# Editing a nanobody against centromere protein M

The starting design is a 124-residue nanobody that sits against a helical face of its target, centromere protein M.

Target sequence: MALLRPLDKLPTLDVATVLLLGTEETLLQQLGAAIIEECEGTAKIQVHMASSLPLPSDRECFRPRIDLIVFVLSLHSKYSLKTVELSLPHVDASFFLGKVCFLVTGGEMLP

Starting nanobody: DVQLVESGGGLVQPGGSLRLSCAYSGSISDDDLMDWYRQAPGKERELVAGILAGDEPDADSTNYADSVKGRFTISRDSAKNTVYLQMNSLKPEDTAVYYCNAIVGVRGRTYNYWGQGTQVTVSS

Modelled complex:
């Protein structure tokens, strides 16, 4: 079972890489653009997007080191929720020490 | 183990239709995911459509890439162990190898299975 680990590759010089995971393409694109714009002038950010983990093996070979994972899910989509559920076992536990966040839409039952 | 076999690809004119089938063997529960991906020459494999559980494709249980919304429909027939992708209003940019994918969760582990693909070519 493929496992995404922090610090598993050499860092990209002066760039932090955020992986956005979610099933709503337009929302991911909007979020990625907002992250880059918000950090403009203070940090260089690159954003990678996928629907789920594990990444396809060809992408896994060529991707940069991932510094932050953002799961974007909708409580109105059982598909979205299941995608996150099935992706989480592929995230190394050390990411949860401050390198994962969840953006939840469409619900009132948020933790 | 799960095995997936795609069929139904072919050559079609723009505006035409094709129906892809993915026959699966092994245990796929209503809570597992079945997806269609595609890969055009020189491009990364991309998600086209996905379905969670059941024979009824509703908005809560399906997902579509923006480029195919309104043209493609995913469905599942559990009695036939088959997932379908109905592709209407086909465009040249839909030309790709289409892959079936199953993501199966078993007691805290996730297993990912891929078919060998079926070619779809849209050309005038």
């Amino acid at each position: 079972m493929a496992l995404l680990r922090p610090l598993d590759k050499l860092p990209t010089l002066d760039v932090a890489t955020v992986l956005l995971l979610g099933t709503e393409e337009t929302l991911l694109q909007q979020l990625g653009a907002a992250i880059i714009e918000e950090c403009e002038g203070t940090a260089k950010i690159q954003v990678h997007m996928a629907s789920s983990l594990p990444l396809p093996s060809d992408r896994e070979c060529f991707r940069p080191r991932i510094d932050l994972i953002v799961f974007v899910l909708s409580l109105h989509s059982k598909y979205s929720l299941k995608t996150v559920e099935l992706s989480l076992p592929h995230v190394d536990a050390s990411f949860f020490l401050g390198k994962v966040c969840f953006l939840v839409t469409g619900g009132e039952m948020l933790p | 183990d799960v095995q997936l076999v795609e069929s139904g690809g072919g050559l079609v004119q723009p505006g035409g239709s094709l129906r892809l089938s993915c026959a699966y063997s092994g245990s796929i529960s209503d809570d597992d995911l079945m997806d269609w991906y595609r890969q055009a020459p020189g491009k990364e494999r991309e998600l086209v459509a996905g379905i969670l559980a059941g024979d009824e494709p509703d908005a809560d249980s399906t997902n579509y890439a923006d480029s195919v919304k309104g043209r493609f429909t995913i469905s599942r027939d559990s009695a036939k162990n088959t997932v379908y992708l109905q592709m209407n209003s086909l465009k040249p940019e839909d030309t790709a190898v289409y892959y079936c994918n199953a993501i199966v969760g078993v007691r805290g582990r996730t297993y990912n299975y891929w078919g060998q693909g079926t070619q779809v070519t849209v050309s005038s």

Numbering is sequential along each chain and follows no antibody scheme. All structures and binding effects described here are computed predictions, not measurements.

The nanobody's three binding loops, CDR1 to CDR3, meet the target's helical stretch from Lys78 to His90, while its framework reaches target Thr23, Glu25, Thr26, Arg59 and Tyr79. Each round edits the parent, the best nanobody so far.

## Round 1: isoleucine 51 to leucine

Binder Ile51, in CDR2, only grazes target Tyr79. With leucine, predicted affinity is essentially unchanged. The contact stays marginal, so the side chain's branching probably matters little.

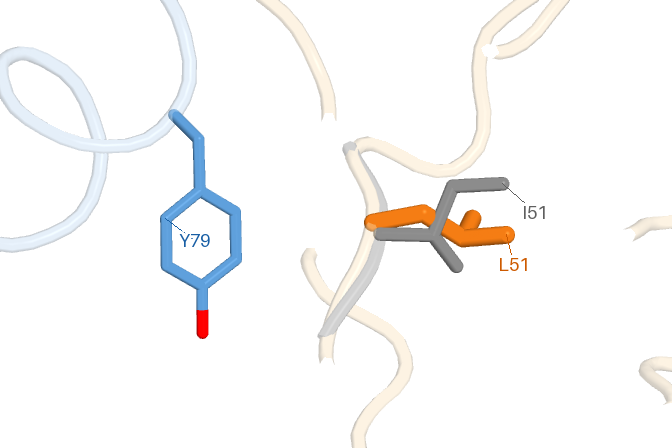
Isoleucine 51 to leucine beside target Tyr79, with the old side chain gray, the new one orange and target residues blue. Throughout, dashed lines are the polar contacts of just the one model drawn; only those that persist from model to model count as bonds in the text.

## Round 2: threonine 110 to leucine

In CDR3, Thr110 hydrogen-bonds to the backbone of target Leu86 and packs against Leu86 and His90. The variant ranks lower and cannot be placed reliably. Leucine's forked tip may fit this spot poorly.

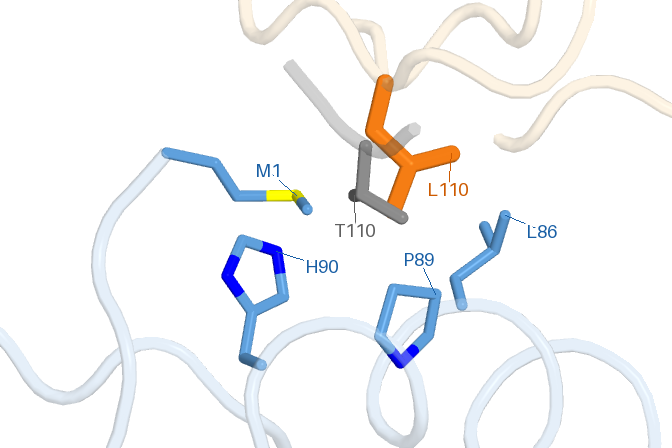
Threonine 110 to leucine, with target Leu86, Pro89 and His90.

## Round 3: isoleucine 51 to tryptophan, leucine 52 to isoleucine

Ile51 brushes target Tyr79, and its CDR2 neighbor Leu52 rests on target Lys82. The pair ranks level with the parent. Trp51 stays peripheral despite its bulk, while Ile52 spreads across target Lys78, Tyr79 and Lys82 without evident benefit.

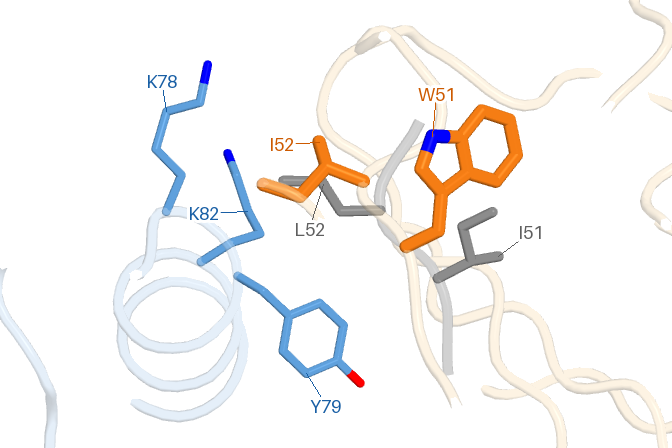
Isoleucine 51 to tryptophan and leucine 52 to isoleucine, with target Lys78, Tyr79 and Lys82.

## Round 4: leucine 33 to isoleucine, threonine 110 to leucine

Leu33, in CDR1, nestles among target Tyr79, Lys82, Thr83 and Leu86, while Thr110 meets target Leu86 and His90. Predicted affinity falls, and the pose is uncertain. Leu110 alone has a similar effect, so Ile33 need not be responsible.

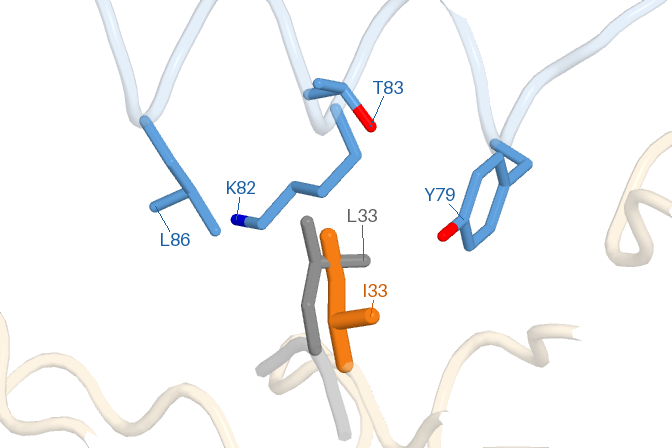
Leucine 33 to isoleucine, with target Tyr79, Lys82, Thr83 and Leu86.

## Round 5: leucine 33 to alanine, threonine 110 to aspartate

Both original side chains lie against target Leu86, with Leu33 also covering Tyr79, Lys82 and Thr83. The variant scores far below the parent and has no dependable pose. Alanine may leave a cavity, and aspartate may press a charge against nonpolar surface, but their effects cannot be separated.

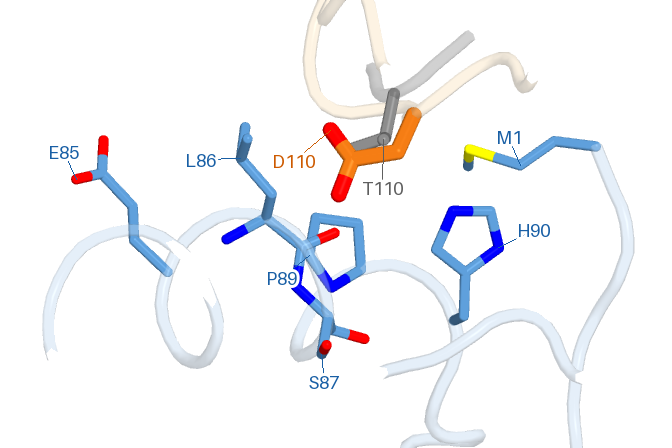
Threonine 110 to aspartate, laid onto the parent's pose near target Glu85, Leu86 and His90.

## Round 6: leucine 33 to asparagine, isoleucine 51 to proline

Leu33 packs into the target's helical face, whereas Ile51 merely skims target Tyr79. Together the edits are expected to reduce affinity sharply, and no clear pose emerges. Asparagine may be too polar for the patch, or proline may distort CDR2.

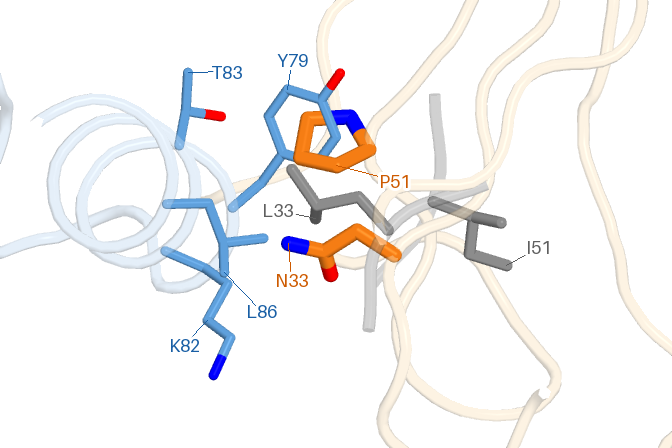
Leucine 33 to asparagine and isoleucine 51 to proline, laid onto the parent's pose by target Tyr79, Lys82, Thr83 and Leu86.

## Round 7: isoleucine 103 to tryptophan, asparagine 112 to phenylalanine

Within CDR3, Ile103 leans on target Leu86 and Asn112 just reaches target Pro54. This design is predicted to bind more weakly. Its placement is unresolved, though either aromatic ring could crowd the loop.

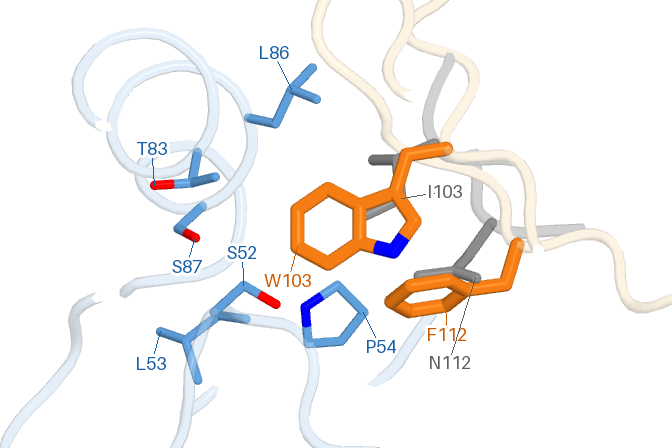
Isoleucine 103 to tryptophan and asparagine 112 to phenylalanine, with target Leu53, Pro54 and Leu86.

## Round 8: leucine 52 to alanine, threonine 110 to valine

Leu52 contacts target Lys82, and Thr110 bonds to the backbone of target Leu86. The ranking holds steady. Ala52 meets target Tyr79, and Val110 packs against target Leu86, Pro89 and His90. Binder Leu33 loses target Thr83, and binder Glu44 its salt bridge to target Arg59. Valine has no hydroxyl, so threonine's hydrogen bond appears dispensable.

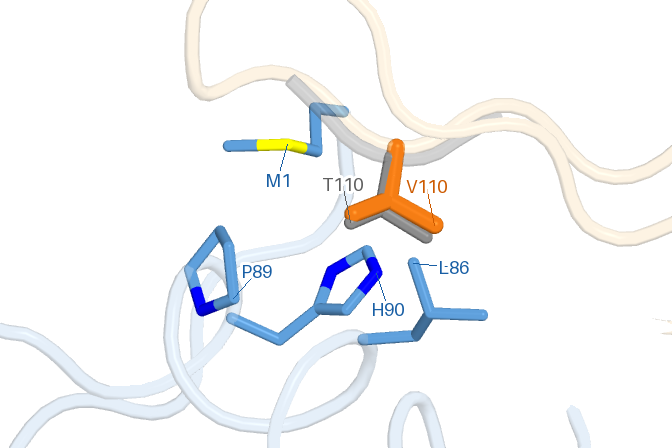
Threonine 110 to valine, with target Leu86, Pro89 and His90.

## Round 9: isoleucine 103 to proline, threonine 110 to arginine

Ile103 and Thr110 both rest on target Leu86. Predicted affinity hardly moves. Pro103 keeps only a faint contact there, while Arg110 hydrogen-bonds to target Ser52, the Leu53 backbone and, through its own backbone, His90, and packs against Pro54 and His90. The same Leu33 and Glu44 contacts lapse as in round 8, perhaps offsetting these gains. Flexible arginine apparently finds room by reaching toward a target loop.

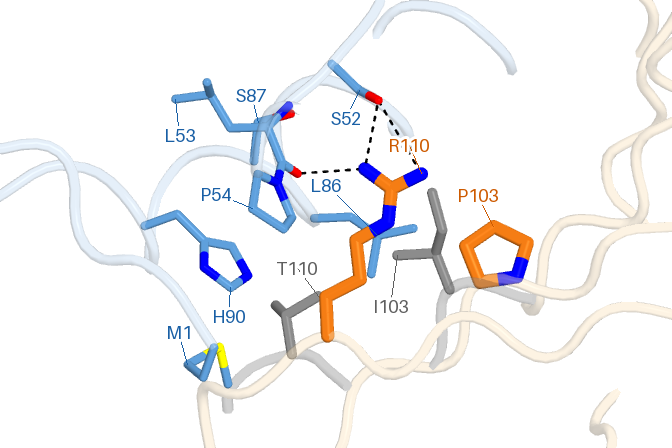
Isoleucine 103 to proline and threonine 110 to arginine, with target Ser52, Leu53, Pro54, Leu86 and His90.

## Round 10: glycine 50 to tyrosine, glycine 108 to serine

Gly50 in CDR2 lightly touches target Tyr79, as Gly108 in CDR3 does target Pro89. The variant ranks much lower, with no trustworthy placement. Tyrosine may lack room, or either loop may need glycine's backbone freedom.

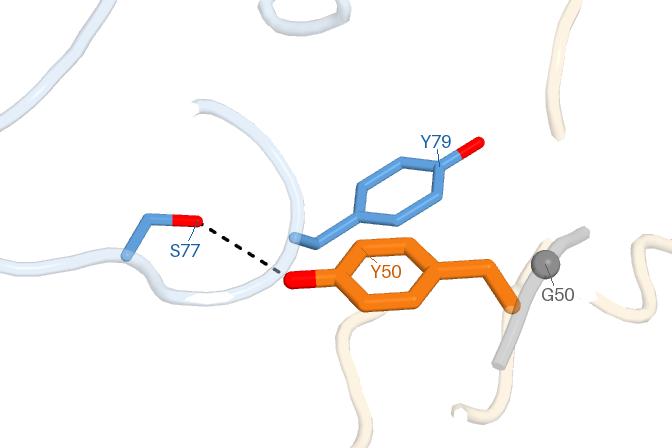
Glycine 50 to tyrosine, with target Ser77 and Tyr79.

## Round 11: leucine 52 to valine, threonine 110 to alanine

Leu52 lies on target Lys82, and Thr110 on target Leu86 and His90. Predicted affinity rises, and this variant becomes the parent. Val52 packs against target Lys78 and Tyr79, and Ala110 against Leu86. Binder Asp60 gives up its backbone bonds to Lys78 and Tyr79, but binder Ala53 bonds to Lys78 through its backbone, and binder Ser61 packs on Lys78 and bonds to the Tyr79 backbone. The smaller side chains may let CDR2 reseat, though neither edit earns the credit alone.

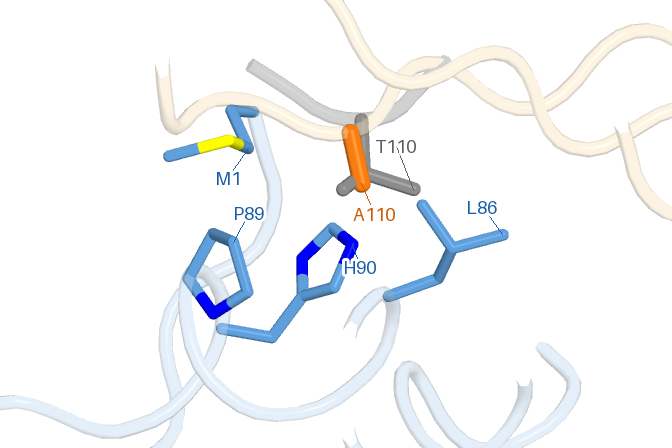
Threonine 110 to alanine, with target Leu86, Pro89 and His90.

## Round 12: aspartate 31 to tyrosine, isoleucine 51 to tryptophan

In this parent, Asp31 of CDR1 forms a salt bridge with target Lys78 and bonds through its backbone to target Lys82, while Ile51 grazes target Tyr79. The variant scores alongside the parent. Tyr31 makes no lasting contact, Trp51 remains marginal, and the new Ala53 and Ser61 contacts disappear. In possible compensation, binder Asp32 pairs with target Lys82 and packs on Leu86, and binder Asp35 packs on target Tyr79.

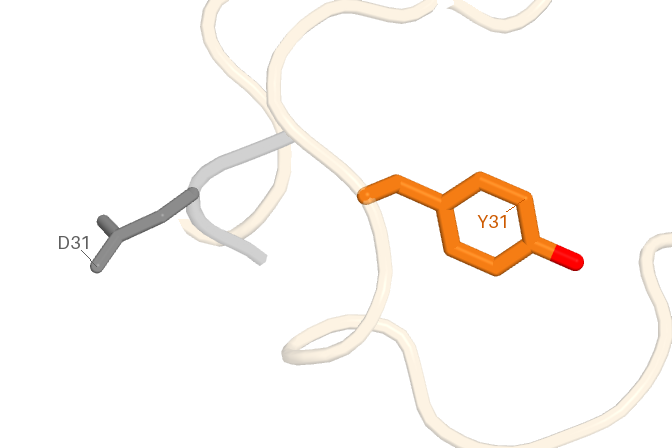
Aspartate 31 to tyrosine, with the old binder laid onto the new pose and no target residue near enough to draw.

## Round 13: leucine 33 to alanine, valine 52 to leucine

Leu33 fills the patch between target Tyr79 and Leu86, and Val52 covers target Lys78 and Tyr79. Predicted affinity falls steeply, and the pose becomes unreliable. Since the starting design accommodates Leu52, lost packing at position 33 is the likelier cause.

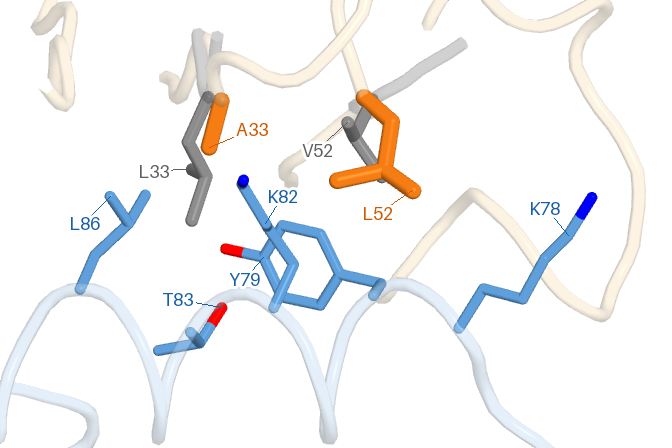
Leucine 33 to alanine and valine 52 to leucine, with target Lys78, Tyr79, Lys82, Thr83 and Leu86.

## Round 14: isoleucine 103 to glutamine

Ile103 packs against target Leu86. Glutamine is expected to enhance affinity and is carried forward. It makes only glancing contact with target Ser52, Leu53 and Leu86, which does not explain the gain.

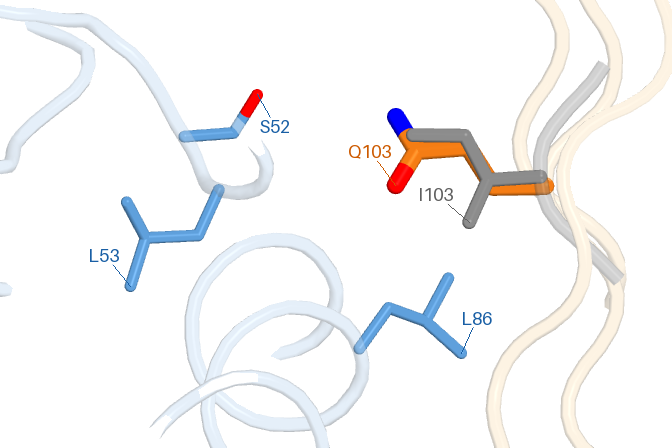
Isoleucine 103 to glutamine, with target Ser52, Leu53 and Leu86.

## Round 15: aspartate 31 to serine

Asp31 pairs with target Lys78 and bonds through its backbone to target Lys82. Serine leaves the ranking about where it was. Only the backbone bond survives, suggesting that the salt bridge contributes little, as is common for exposed charge pairs.

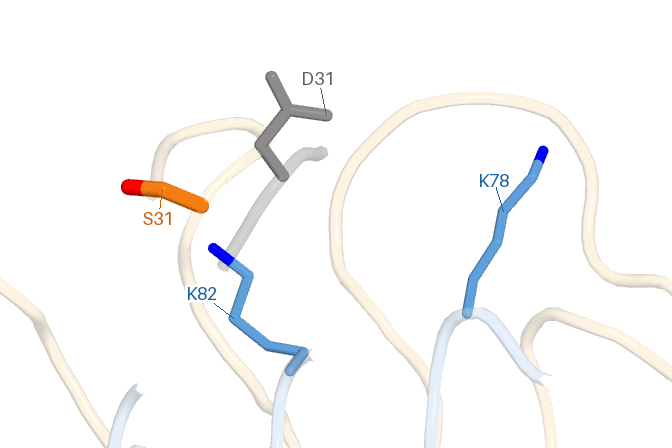
Aspartate 31 to serine, with target Lys78 and Lys82.

## Round 16: leucine 33 to phenylalanine

Leu33 sits among target Tyr79, Lys82, Thr83 and Leu86. With phenylalanine, the design is predicted to bind far more weakly and finds no convincing pose. Hydrophobicity alone seems insufficient here, as the rigid ring is probably too large.

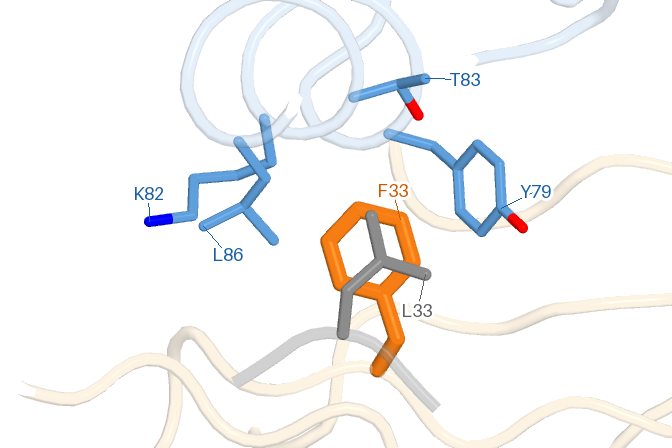
Leucine 33 to phenylalanine, with target Tyr79, Lys82, Thr83 and Leu86.

## Round 17: arginine 109 to glutamate

Arg109, in CDR3, just brushes target Pro89. Reversing its charge has no appreciable effect on predicted affinity. Glu109 touches Pro89 equally lightly, so this side chain probably faces mostly solvent.

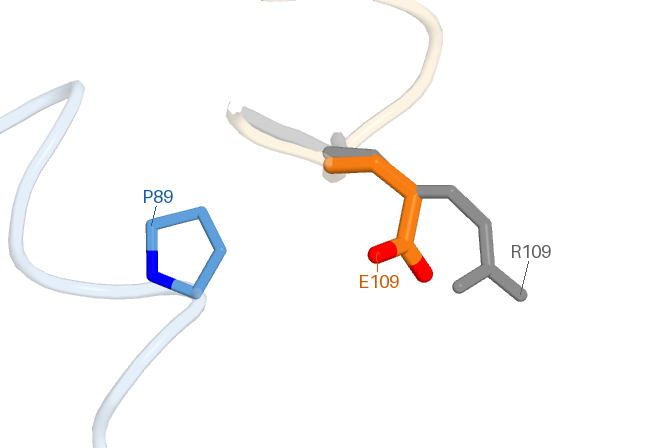
Arginine 109 to glutamate, with target Pro89.

## Round 18: aspartate 31 to glutamine, leucine 33 to isoleucine

Asp31 engages target Lys78 and Lys82, and Leu33 occupies the adjoining patch. The pair scores above the parent and is kept. Gln31 hydrogen-bonds to Lys78 and retains the backbone bond to Lys82, while Ile33 preserves all of leucine's partners. Elsewhere, binder Glu44 gains a salt bridge to target Arg59, Asn63 bonds to the backbone of target Thr23, and Asn112 packs on target Pro54. A subtle reseating may be responsible, but neither edit is isolated.

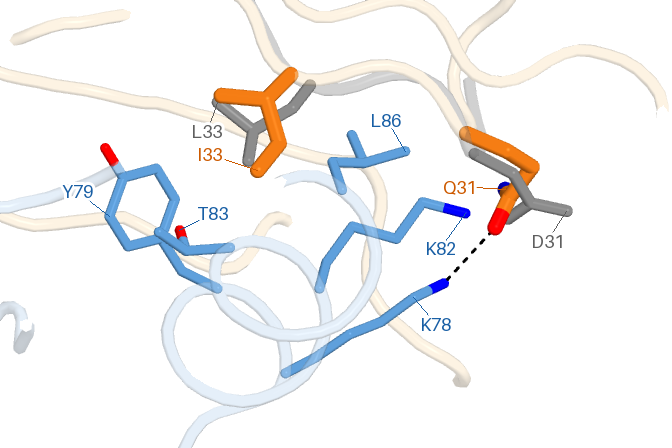
Aspartate 31 to glutamine and leucine 33 to isoleucine, with target Lys78, Tyr79, Lys82, Thr83 and Leu86.

## The resulting design and what the target favors

The best design overall comes from round 18 and carries Gln31, Ile33, Val52, Gln103 and Ala110. It ranks far above the start, and its interface is predicted with moderate confidence.

Final nanobody: DVQLVESGGGLVQPGGSLRLSCAYSGSISDQDIMDWYRQAPGKERELVAGIVAGDEPDADSTNYADSVKGRFTISRDSAKNTVYLQMNSLKPEDTAVYYCNAQVGVRGRAYNYWGQGTQVTVSS

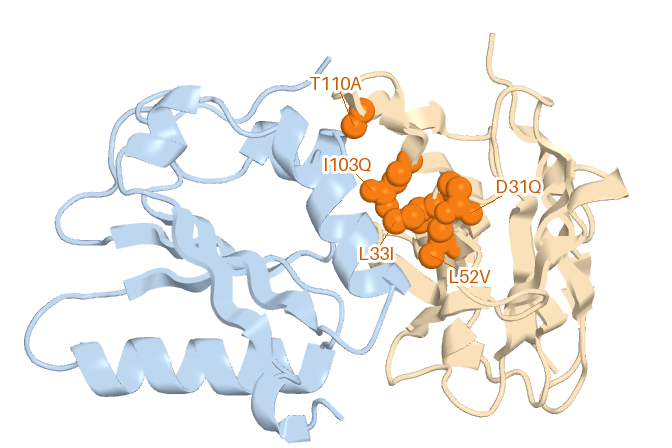
The whole final complex, with the target pale blue, the binder pale orange and side chains that differ from the start as orange spheres.

The predictions favor a binder that covers target Tyr79, Lys82, Thr83 and Leu86 with a medium aliphatic side chain, leucine or isoleucine, at position 33. Beside it they favor valine at 52 against target Lys78 and Tyr79, together with alanine at 110 against target Leu86, Pro89 and His90. Glutamine suits 103, near target Leu86, and 31, where a negative charge appears unnecessary. Positions 51 and 109 tolerate very different side chains.

Polar contacts, untested by direct edits, surround this core: binder Asp35 with target Tyr79, Asp55 with Lys78, Ser61 with the Lys78 and Tyr79 backbone, Gln39 with Asp58, Glu44 with Arg59, Asn63 with Thr23, and Asp66 with Glu25 and Thr26.

The predictions most directly disfavor phenylalanine at binder position 33 and leucine at 110. On the weaker evidence of paired edits, they also argue against alanine or asparagine at 33, aspartate at 110, proline at 51, aromatic rings at both 103 and 112, and replacing both Gly50 and Gly108.